Student: The target is a cytotoxin from Chloroflexota, with this sequence: MKFRPIQTFWKAYADLPADIKEQARVAFRRFQDGVEHPPFHPLLRIRKMQGHSDIWEGHVNLQYVFTFHIEYDSETGEPTYIFRNIGTHDIYRRP

The starting nanobody is: DVQLQASGGGSVQAGGSLRLSCVASQNIDFMLSVGWYRQVPGSQRERVALIDDGRPTYAGSVEGRFTISRDNAKNSIYLQMNNLKPEDSAVYYCRAKWLNAYWGQGTQVTVSS

Predicted structure:
Amino acid sequence: MKFRPIQTFWKAYADLPADIKEQARVAFRRFQDGVEHPPFHPLLRIRKMQGHSDIWEGHVNLQYVFTFHIEYDSETGEPTYIFRNIGTHDIYRRP
Amino acid sequence: DVQLQASGGGSVQAGGSLRLSCVASQNIDFMLSVGWYRQVPGSQRERVALIDDGRPTYAGSVEGRFTISRDNAKNSIYLQMNNLKPEDSAVYYCRAKWLNAYWGQGTQVTVSS
């Protein structure tokens, strides 16, 4: 399985406060562990976004979230996790 | 994807110093770990220095002589190598890992007696 952040995600991450970046690194480790050893850590609160059939959300903390979608290889079925955006709940307008 | 470009290698006499640089094509601020590895022909690539969650660690053979650092503003990872020995001769590779690992092409370090 693969993980691919898009440019929107990298740019949004770069703009995060320093303490939020540190918390995000913890969340990313939890995410990777949950993919390799299901289920996801409860504090990530992984769920589908309302109004979006293919977009998921996870949590850095109570105020900060990230979004992703999953693409599957047409031949192998191997998932790729595409990280889309990260920030406050404002990113729900552009997930 | 993230691309890494290592540089700063070269030839130096034993006891000398070199500073390796590794520049990333994108922001490395959120990388979970960054590090330097080295390889001689016919051997496995070995870890030399690693920053994991802000904490540097070193292979025993280089501790006290090498210093890893990162500069997120420049998307760069450095390895300061002091008191070099012929045993330090190798191709040095930088590595950055978020969820997947990204590797640089490598830079040759040659230390003469």
């Amino acid at each position: 399985m693969k993980f691919r952040p898009i440019q929107t995600f990298w740019k949004a991450y770069a703009d995060l406060p320093a303490d939020i970046k540190e918390q995000a690194r913890v969340a990313f480790r939890r995410f990777q562990d949950g993919v390799e050893h299901p289920p996801f850590h409860p504090l990530l609160r992984i769920r589908k976004m309302q109004g979006h059939s293919d977009i998921w959300e996870g949590h850095v903390n109570l105020q900060y979230v990230f979004t992703f979608h999953i693409e599957y290889d047409s031949e192998t079925g191997e998932p790729t996790y595409i990280f889309r955006n990260i920030g406050t709940h404002d990113i729900y307008r552009r997930p | 994807d993230v691309q890494l470009q290592a540089s700063g290698g070269g030839s130096v006499q034993a006891g000398g110093s070199l500073r390796l640089s590794c520049v990333a094509s994108q922001n490395i601020d959120f990388m979970l770990s960054v590090g330097w590895y080295r390889q001689v022909p016919g051997s496995q690539r070995e870890r030399v220095a690693l920053i994991d969650d802000g904490r540097p660690t070193y292979a025993g053979s280089v501790e006290g002589r090498f210093t890893i650092s990162r500069d997120n503003a420049k998307n760069s990872i450095y390895l300061q190598m002091n008191n070099l020995k012929p045993e330090d001769s190798a191709v040095y590779y930088c590595r950055a890992k978020w969820l997947n690992a990204y590797w640089g092409q490598g830079t040759q370090v040659t230390v003469s007696s």

All structures and binding outcomes here are predictions, with no measurements behind them.

What does Phe30→Leu in the nanobody's CDR1 do?

Tutor: It ranks higher and becomes the reference, the design to build on. Phe30 rests against the target's Trp10 and Tyr13, while leucine also reaches Phe9 and Phe28. The nanobody's Gln26 gains a hydrogen bond to target Gln7 too. An aliphatic side chain may fit among these aromatics more easily than a rigid ring.

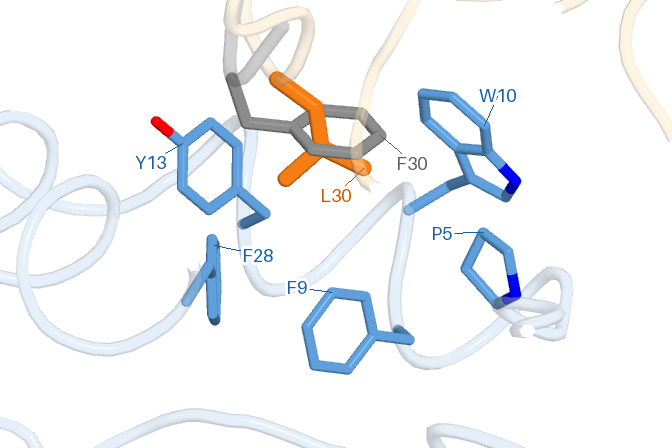
Phe30→Leu beside target Phe9, Trp10, Tyr13 and Phe28, with the old side chain gray, the new one orange and target residues blue. In every panel, a dashed line is a polar contact in that particular model; only those that persist from model to model count as bonds in the text.

Student: What about Ala101→Pro in CDR3?

Tutor: Predicted binding is about the same, so the reference keeps alanine. Neither residue makes lasting contact with the target, and the loop seems to tolerate proline's stiffer backbone.

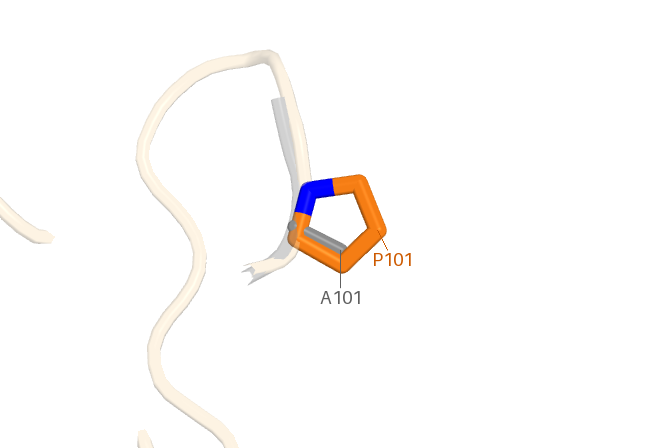
Ala101→Pro, with no target residue near enough to draw.

Student: And Lys97→Gln with Trp98→Ile, both in CDR3?

Tutor: That variant ranks far lower. In the reference, Lys97 only grazes target Gln32, whereas Trp98 lies against the target's Phe3, Pro5, Phe9, Phe28 and Phe83. The variant cannot be placed reliably. Losing the broad indole ring from that hydrophobic patch is the likelier cause, though the substitutions are not separated.

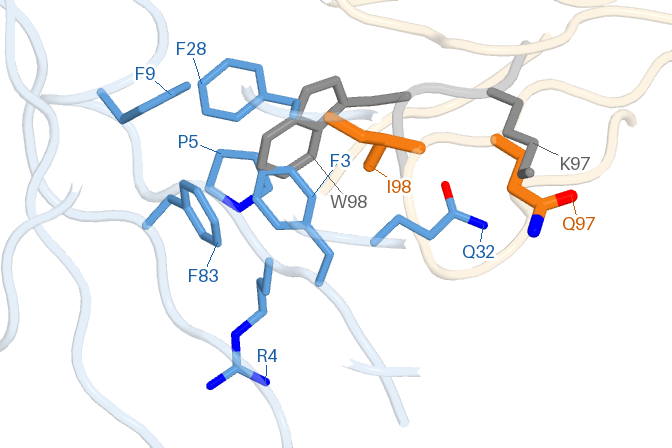
Trp98→Ile and Lys97→Gln with target Phe3, Phe9, Phe28, Gln32 and Phe83.

Student: How does Leu99→Tyr in CDR3 fare?

Tutor: The predicted effect is negative. Leu99 touches the target's Phe3, Phe28, Gln32 and Phe83, and its backbone hydrogen-bonds to Gln32. Tyrosine hydrogen-bonds to target Glu36 and the Gln32 backbone but leaves Phe28 and Phe83, while neighboring Trp98 loses target Phe9. The new polar contacts apparently cannot repay the lost hydrophobic packing.

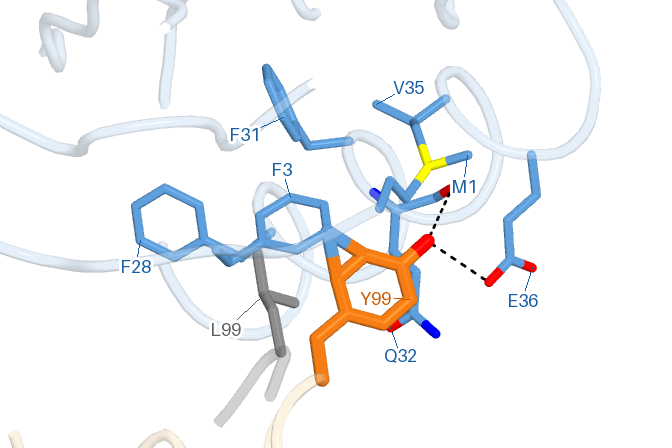
Leu99→Tyr with target Phe3, Phe28, Gln32 and Glu36.

Student: Suppose Leu30→Phe is paired with Pro56→Thr in CDR2?

Tutor: Predicted binding is weaker. Phenylalanine gives up the target's Phe9 and Phe28, and the hydrogen bond from Gln26 to target Gln7 disappears. Neither residue at position 56 engages the target steadily, which points toward position 30, as does the earlier single substitution there.

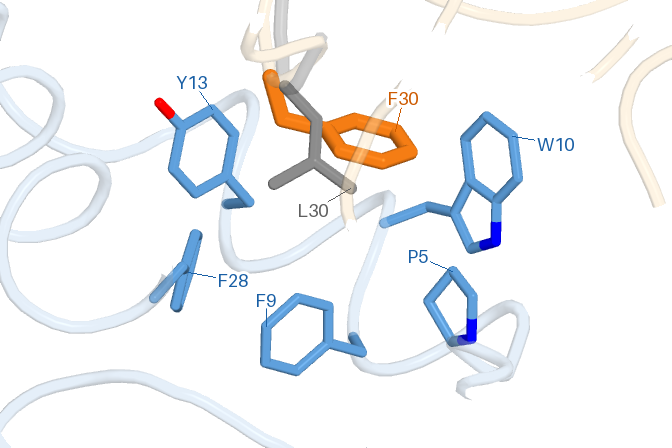
Leu30→Phe with target Phe9, Trp10, Tyr13 and Phe28.

Student: What happens with Asp29→Val in CDR1?

Tutor: It ranks lower. Asp29 forms a salt bridge with target Lys21, and its backbone hydrogen-bonds to target Arg25. Valine only brushes these residues and cannot pair with a charge. The loop may also shift, since Gln26 loses its bond to target Gln7 and Leu30 loses target Phe9.

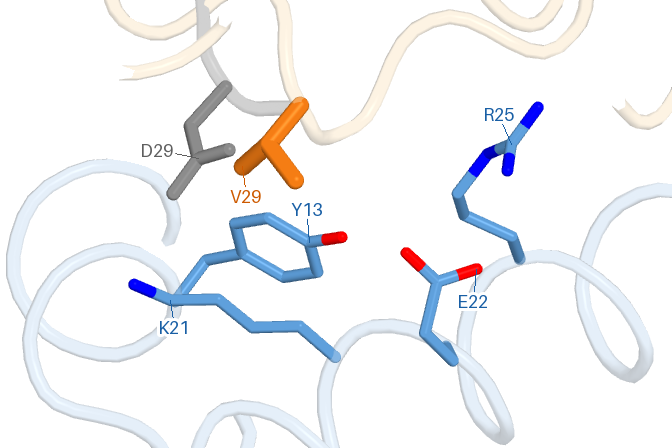
Asp29→Val with target Tyr13, Lys21 and Arg25.

Student: What do Asn100→Asp and Tyr102→Trp do in CDR3?

Tutor: Together they make predicted binding stronger, and both enter the reference. Asp100 keeps asparagine's packing and hydrogen bond with target Phe3, the bond going to its backbone. It adds contact with target Lys2, where a negative charge plausibly helps. Tyr102 skims the target's Phe3, Pro5 and Trp10, and tryptophan skims only Trp10. Neither substitution can be credited alone.

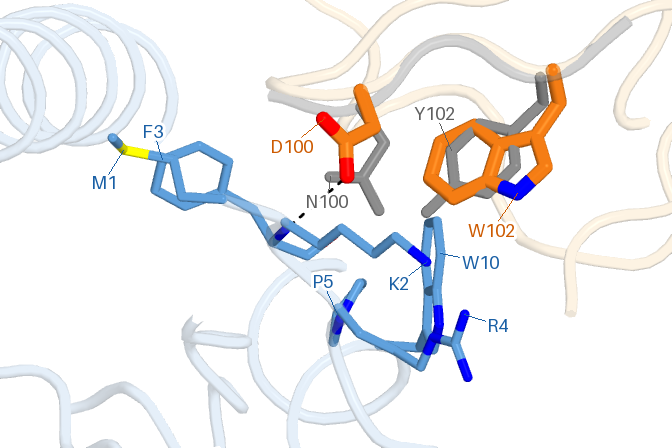
Asn100→Asp and Tyr102→Trp with target Lys2, Phe3, Pro5 and Trp10.

Student: How about Leu30→Thr and Met31→Pro in CDR1, plus Asp100→Arg?

Tutor: The predicted effect is strongly negative, and no dependable binding arrangement emerges. In the reference, Leu30 sits among the target's aromatics, Met31 leans on target Trp10, and Asp100 adjoins target Lys2. Threonine is smaller and more polar, proline restricts the backbone, and arginine brings positive charge toward a lysine. Any of these could contribute.

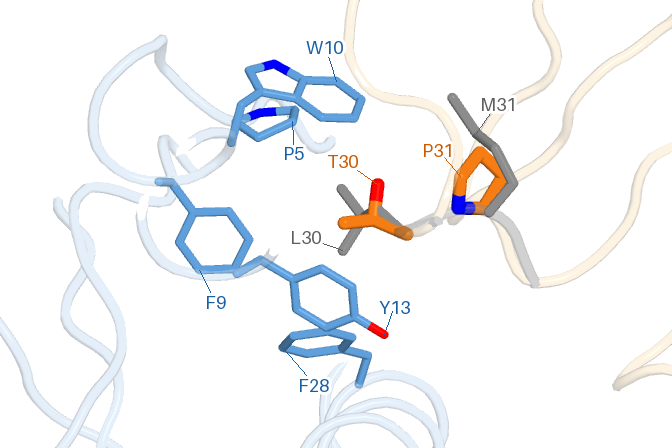
Leu30→Thr and Met31→Pro overlaid on the reference pose, with target Phe9, Trp10 and Tyr13.

Student: And Gln26→Thr in CDR1, with Leu30→Phe and Leu99→Ile?

Tutor: This variant ranks much lower, with its position on the target uncertain. Threonine may be too short to replace Gln26 against the target's Gln7 and Trp10. Isoleucine branches nearer the backbone than Leu99, perhaps fitting the target's phenylalanines poorly. Phe30 already ranks below leucine, but each substitution's share is unknown.

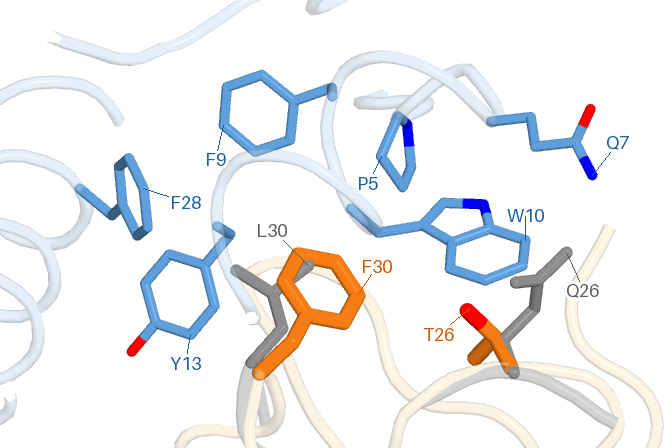
Leu30→Phe and Gln26→Thr with target Gln7, Phe9, Trp10 and Tyr13.

Student: What comes of Asp29→Tyr, Asp53→Tyr and Leu99→Phe?

Tutor: Predicted binding is far weaker, and the new contacts cannot be read reliably. Asp29 pairs with target Lys21 in the reference, and Asp53 in CDR2 pairs with target Arg29. Tyrosines remove both salt bridges, while phenylalanine might crowd Leu99's site beside target Phe3 and Phe28. Charge and shape could both matter.

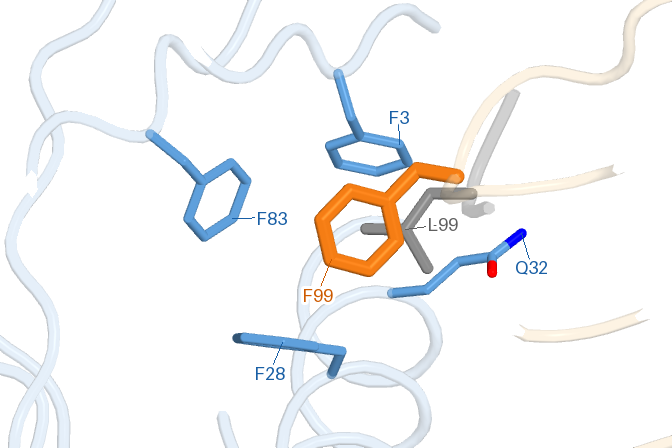
Leu99→Phe with target Phe3, Phe28, Gln32 and Phe83.

Student: What does Leu30→Phe do alone in this reference?

Tutor: It ranks lower. Both side chains touch the target's Pro5, Phe9, Trp10, Tyr13 and Phe28 here, although neighboring Asp29 loses contact with Tyr13. The contacts explain little of the difference, but the preference for leucine holds.

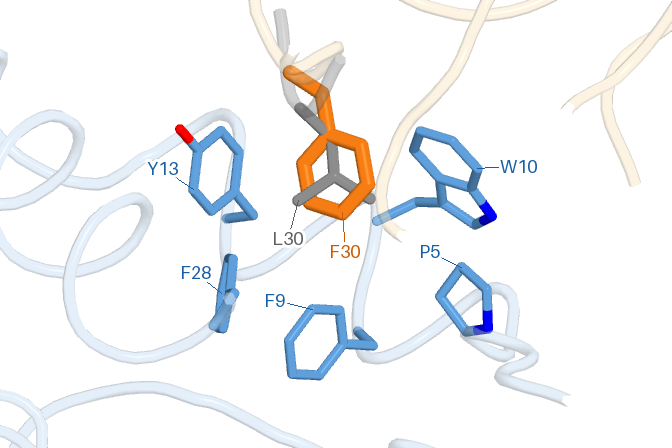
Leu30→Phe amid target Pro5, Phe9, Trp10, Tyr13 and Phe28.

Student: And Trp98→Asp by itself?

Tutor: Predicted binding becomes much weaker, with no trustworthy placement. Trp98 spans the target's Phe3, Arg4, Pro5, Phe9, Phe28 and Phe83. A small, charged aspartate probably cannot cover that largely nonpolar surface and would be costly to bury. This time the loss traces to position 98 alone.

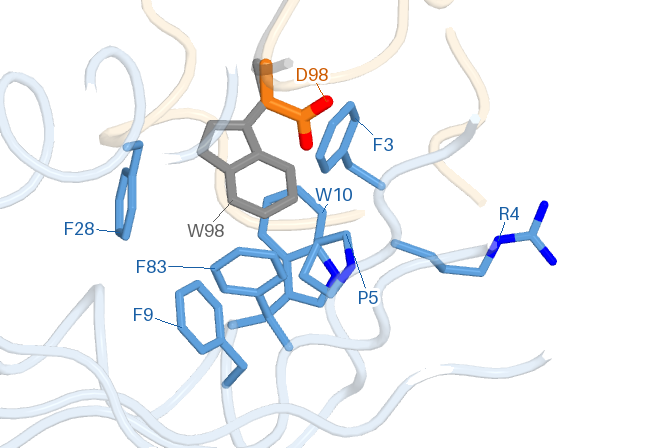
Trp98→Asp overlaid on the reference pose, with target Phe3, Pro5, Phe9, Phe28 and Phe83.

Student: What about Leu30→Met, Arg55→Lys in CDR2, and Ala101→Pro?

Tutor: The predicted effect is positive, and all three pass into the reference. Methionine touches the same target residues as leucine, possibly fitting them more flexibly. Positions 55 and 101 have no steady target contact before or after. Elsewhere, Leu32's backbone gains a hydrogen bond to target Arg29 and Trp102 settles against target Trp10, while Asp100 loses its packing against target Phe3. Proline alone is neutral in an earlier reference, but the source of this gain is unresolved.

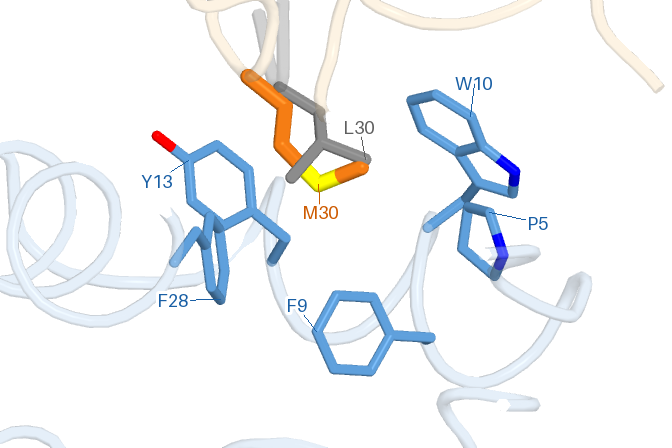
Leu30→Met with target Pro5, Phe9, Trp10, Tyr13 and Phe28.

Student: How do Gly54→Lys in CDR2 and Lys97→Glu compare?

Tutor: The variant ranks about level, so the reference stands. Gly54 has no stable target contact, and lysine there approaches the like-charged target Arg25. Glu97 loses lysine's faint touch on target Gln32. Both positions seem peripheral, though opposing effects could cancel.

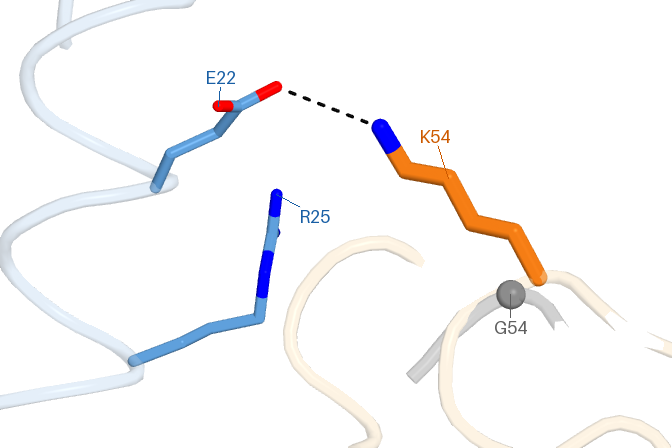
Gly54→Lys with target Glu22 and Arg25.

Student: What if Asp29→Tyr, Leu99→Val and Trp102→Phe are combined?

Tutor: They rank far lower, leaving the complex poorly defined. Tyrosine cannot keep Asp29's salt bridge to target Lys21. Valine shortens a side chain that reaches target Phe3, Phe28 and Gln32, and phenylalanine shrinks the ring lying on target Pro5 and Trp10. These losses may add up.

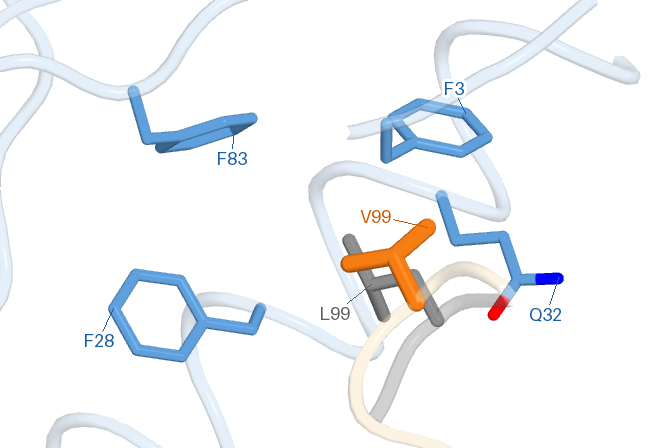
Leu99→Val with target Phe3, Phe28, Gln32 and Phe83.

Student: And Asp29→Gln, Trp98→Tyr and Asp100→Glu?

Tutor: The predicted effect is sharply negative, with no convincing bound arrangement. Glutamine removes the charge facing target Lys21, tyrosine offers the target's phenylalanines less ring surface, and glutamate's extra length may disturb the hydrogen bond to target Phe3's backbone. Even conservative substitutions can be costly together, though which dominates is unclear.

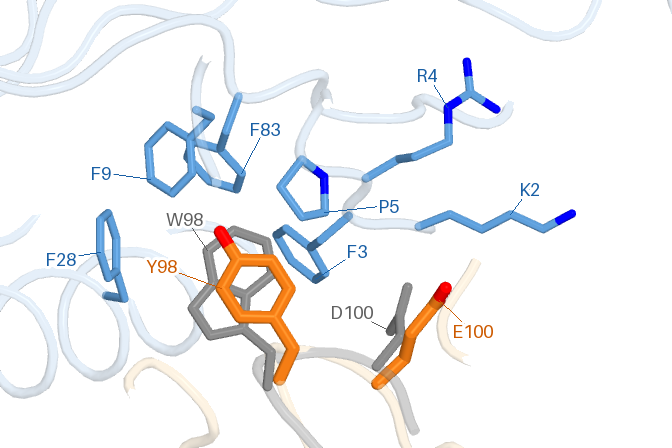
Trp98→Tyr and Asp100→Glu with target Lys2, Phe3, Phe9, Phe28 and Phe83.

Student: Which design ranks highest overall?

Tutor: The one carrying Phe30→Met, Arg55→Lys, Asn100→Asp, Ala101→Pro and Tyr102→Trp. It ranks far higher than the start, and its interface is predicted with confidence.

Its sequence is: DVQLQASGGGSVQAGGSLRLSCVASQNIDMMLSVGWYRQVPGSQRERVALIDDGKPTYAGSVEGRFTISRDNAKNSIYLQMNNLKPEDSAVYYCRAKWLDPWWGQGTQVTVSS

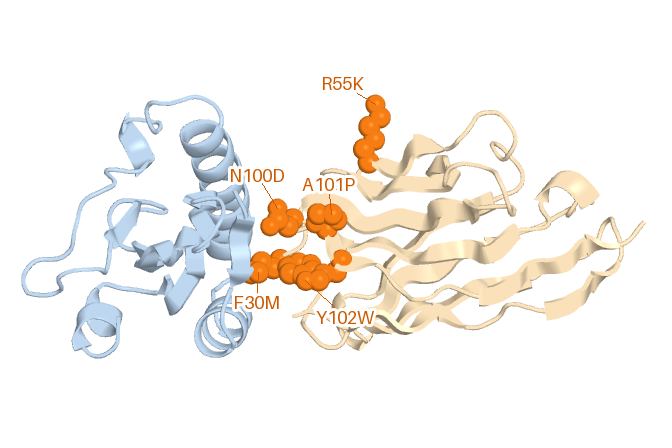
The final complex, with the target pale blue, the nanobody pale orange and side chains that differ from the start as orange spheres.

Student: So what does this target want from a binder?

Tutor: The predictions favor well-shaped hydrophobic side chains against the target's aromatic surface. That means a broad tryptophan at nanobody position 98, leucine at 99, and leucine or methionine at 30, although methionine is judged only in combination. Val2 in the framework, Met31 and Trp102 add packing around target Trp10.

Polar contacts surround this core. The nanobody's Asp29 and Asp52 pair with target Lys21 and Arg29 respectively, Gln26 hydrogen-bonds to target Gln7, and Asp100 bonds to target Phe3's backbone. Of these, only Asp29 is examined by a single substitution.

The predictions disfavor phenylalanine at 30, valine at 29, tyrosine at 99 and especially aspartate at 98. Every variant replacing Trp98 ranks far lower, as does every variant changing three contacting residues at once. Peripheral positions such as 54, 55 and 101 appear to leave more room for change.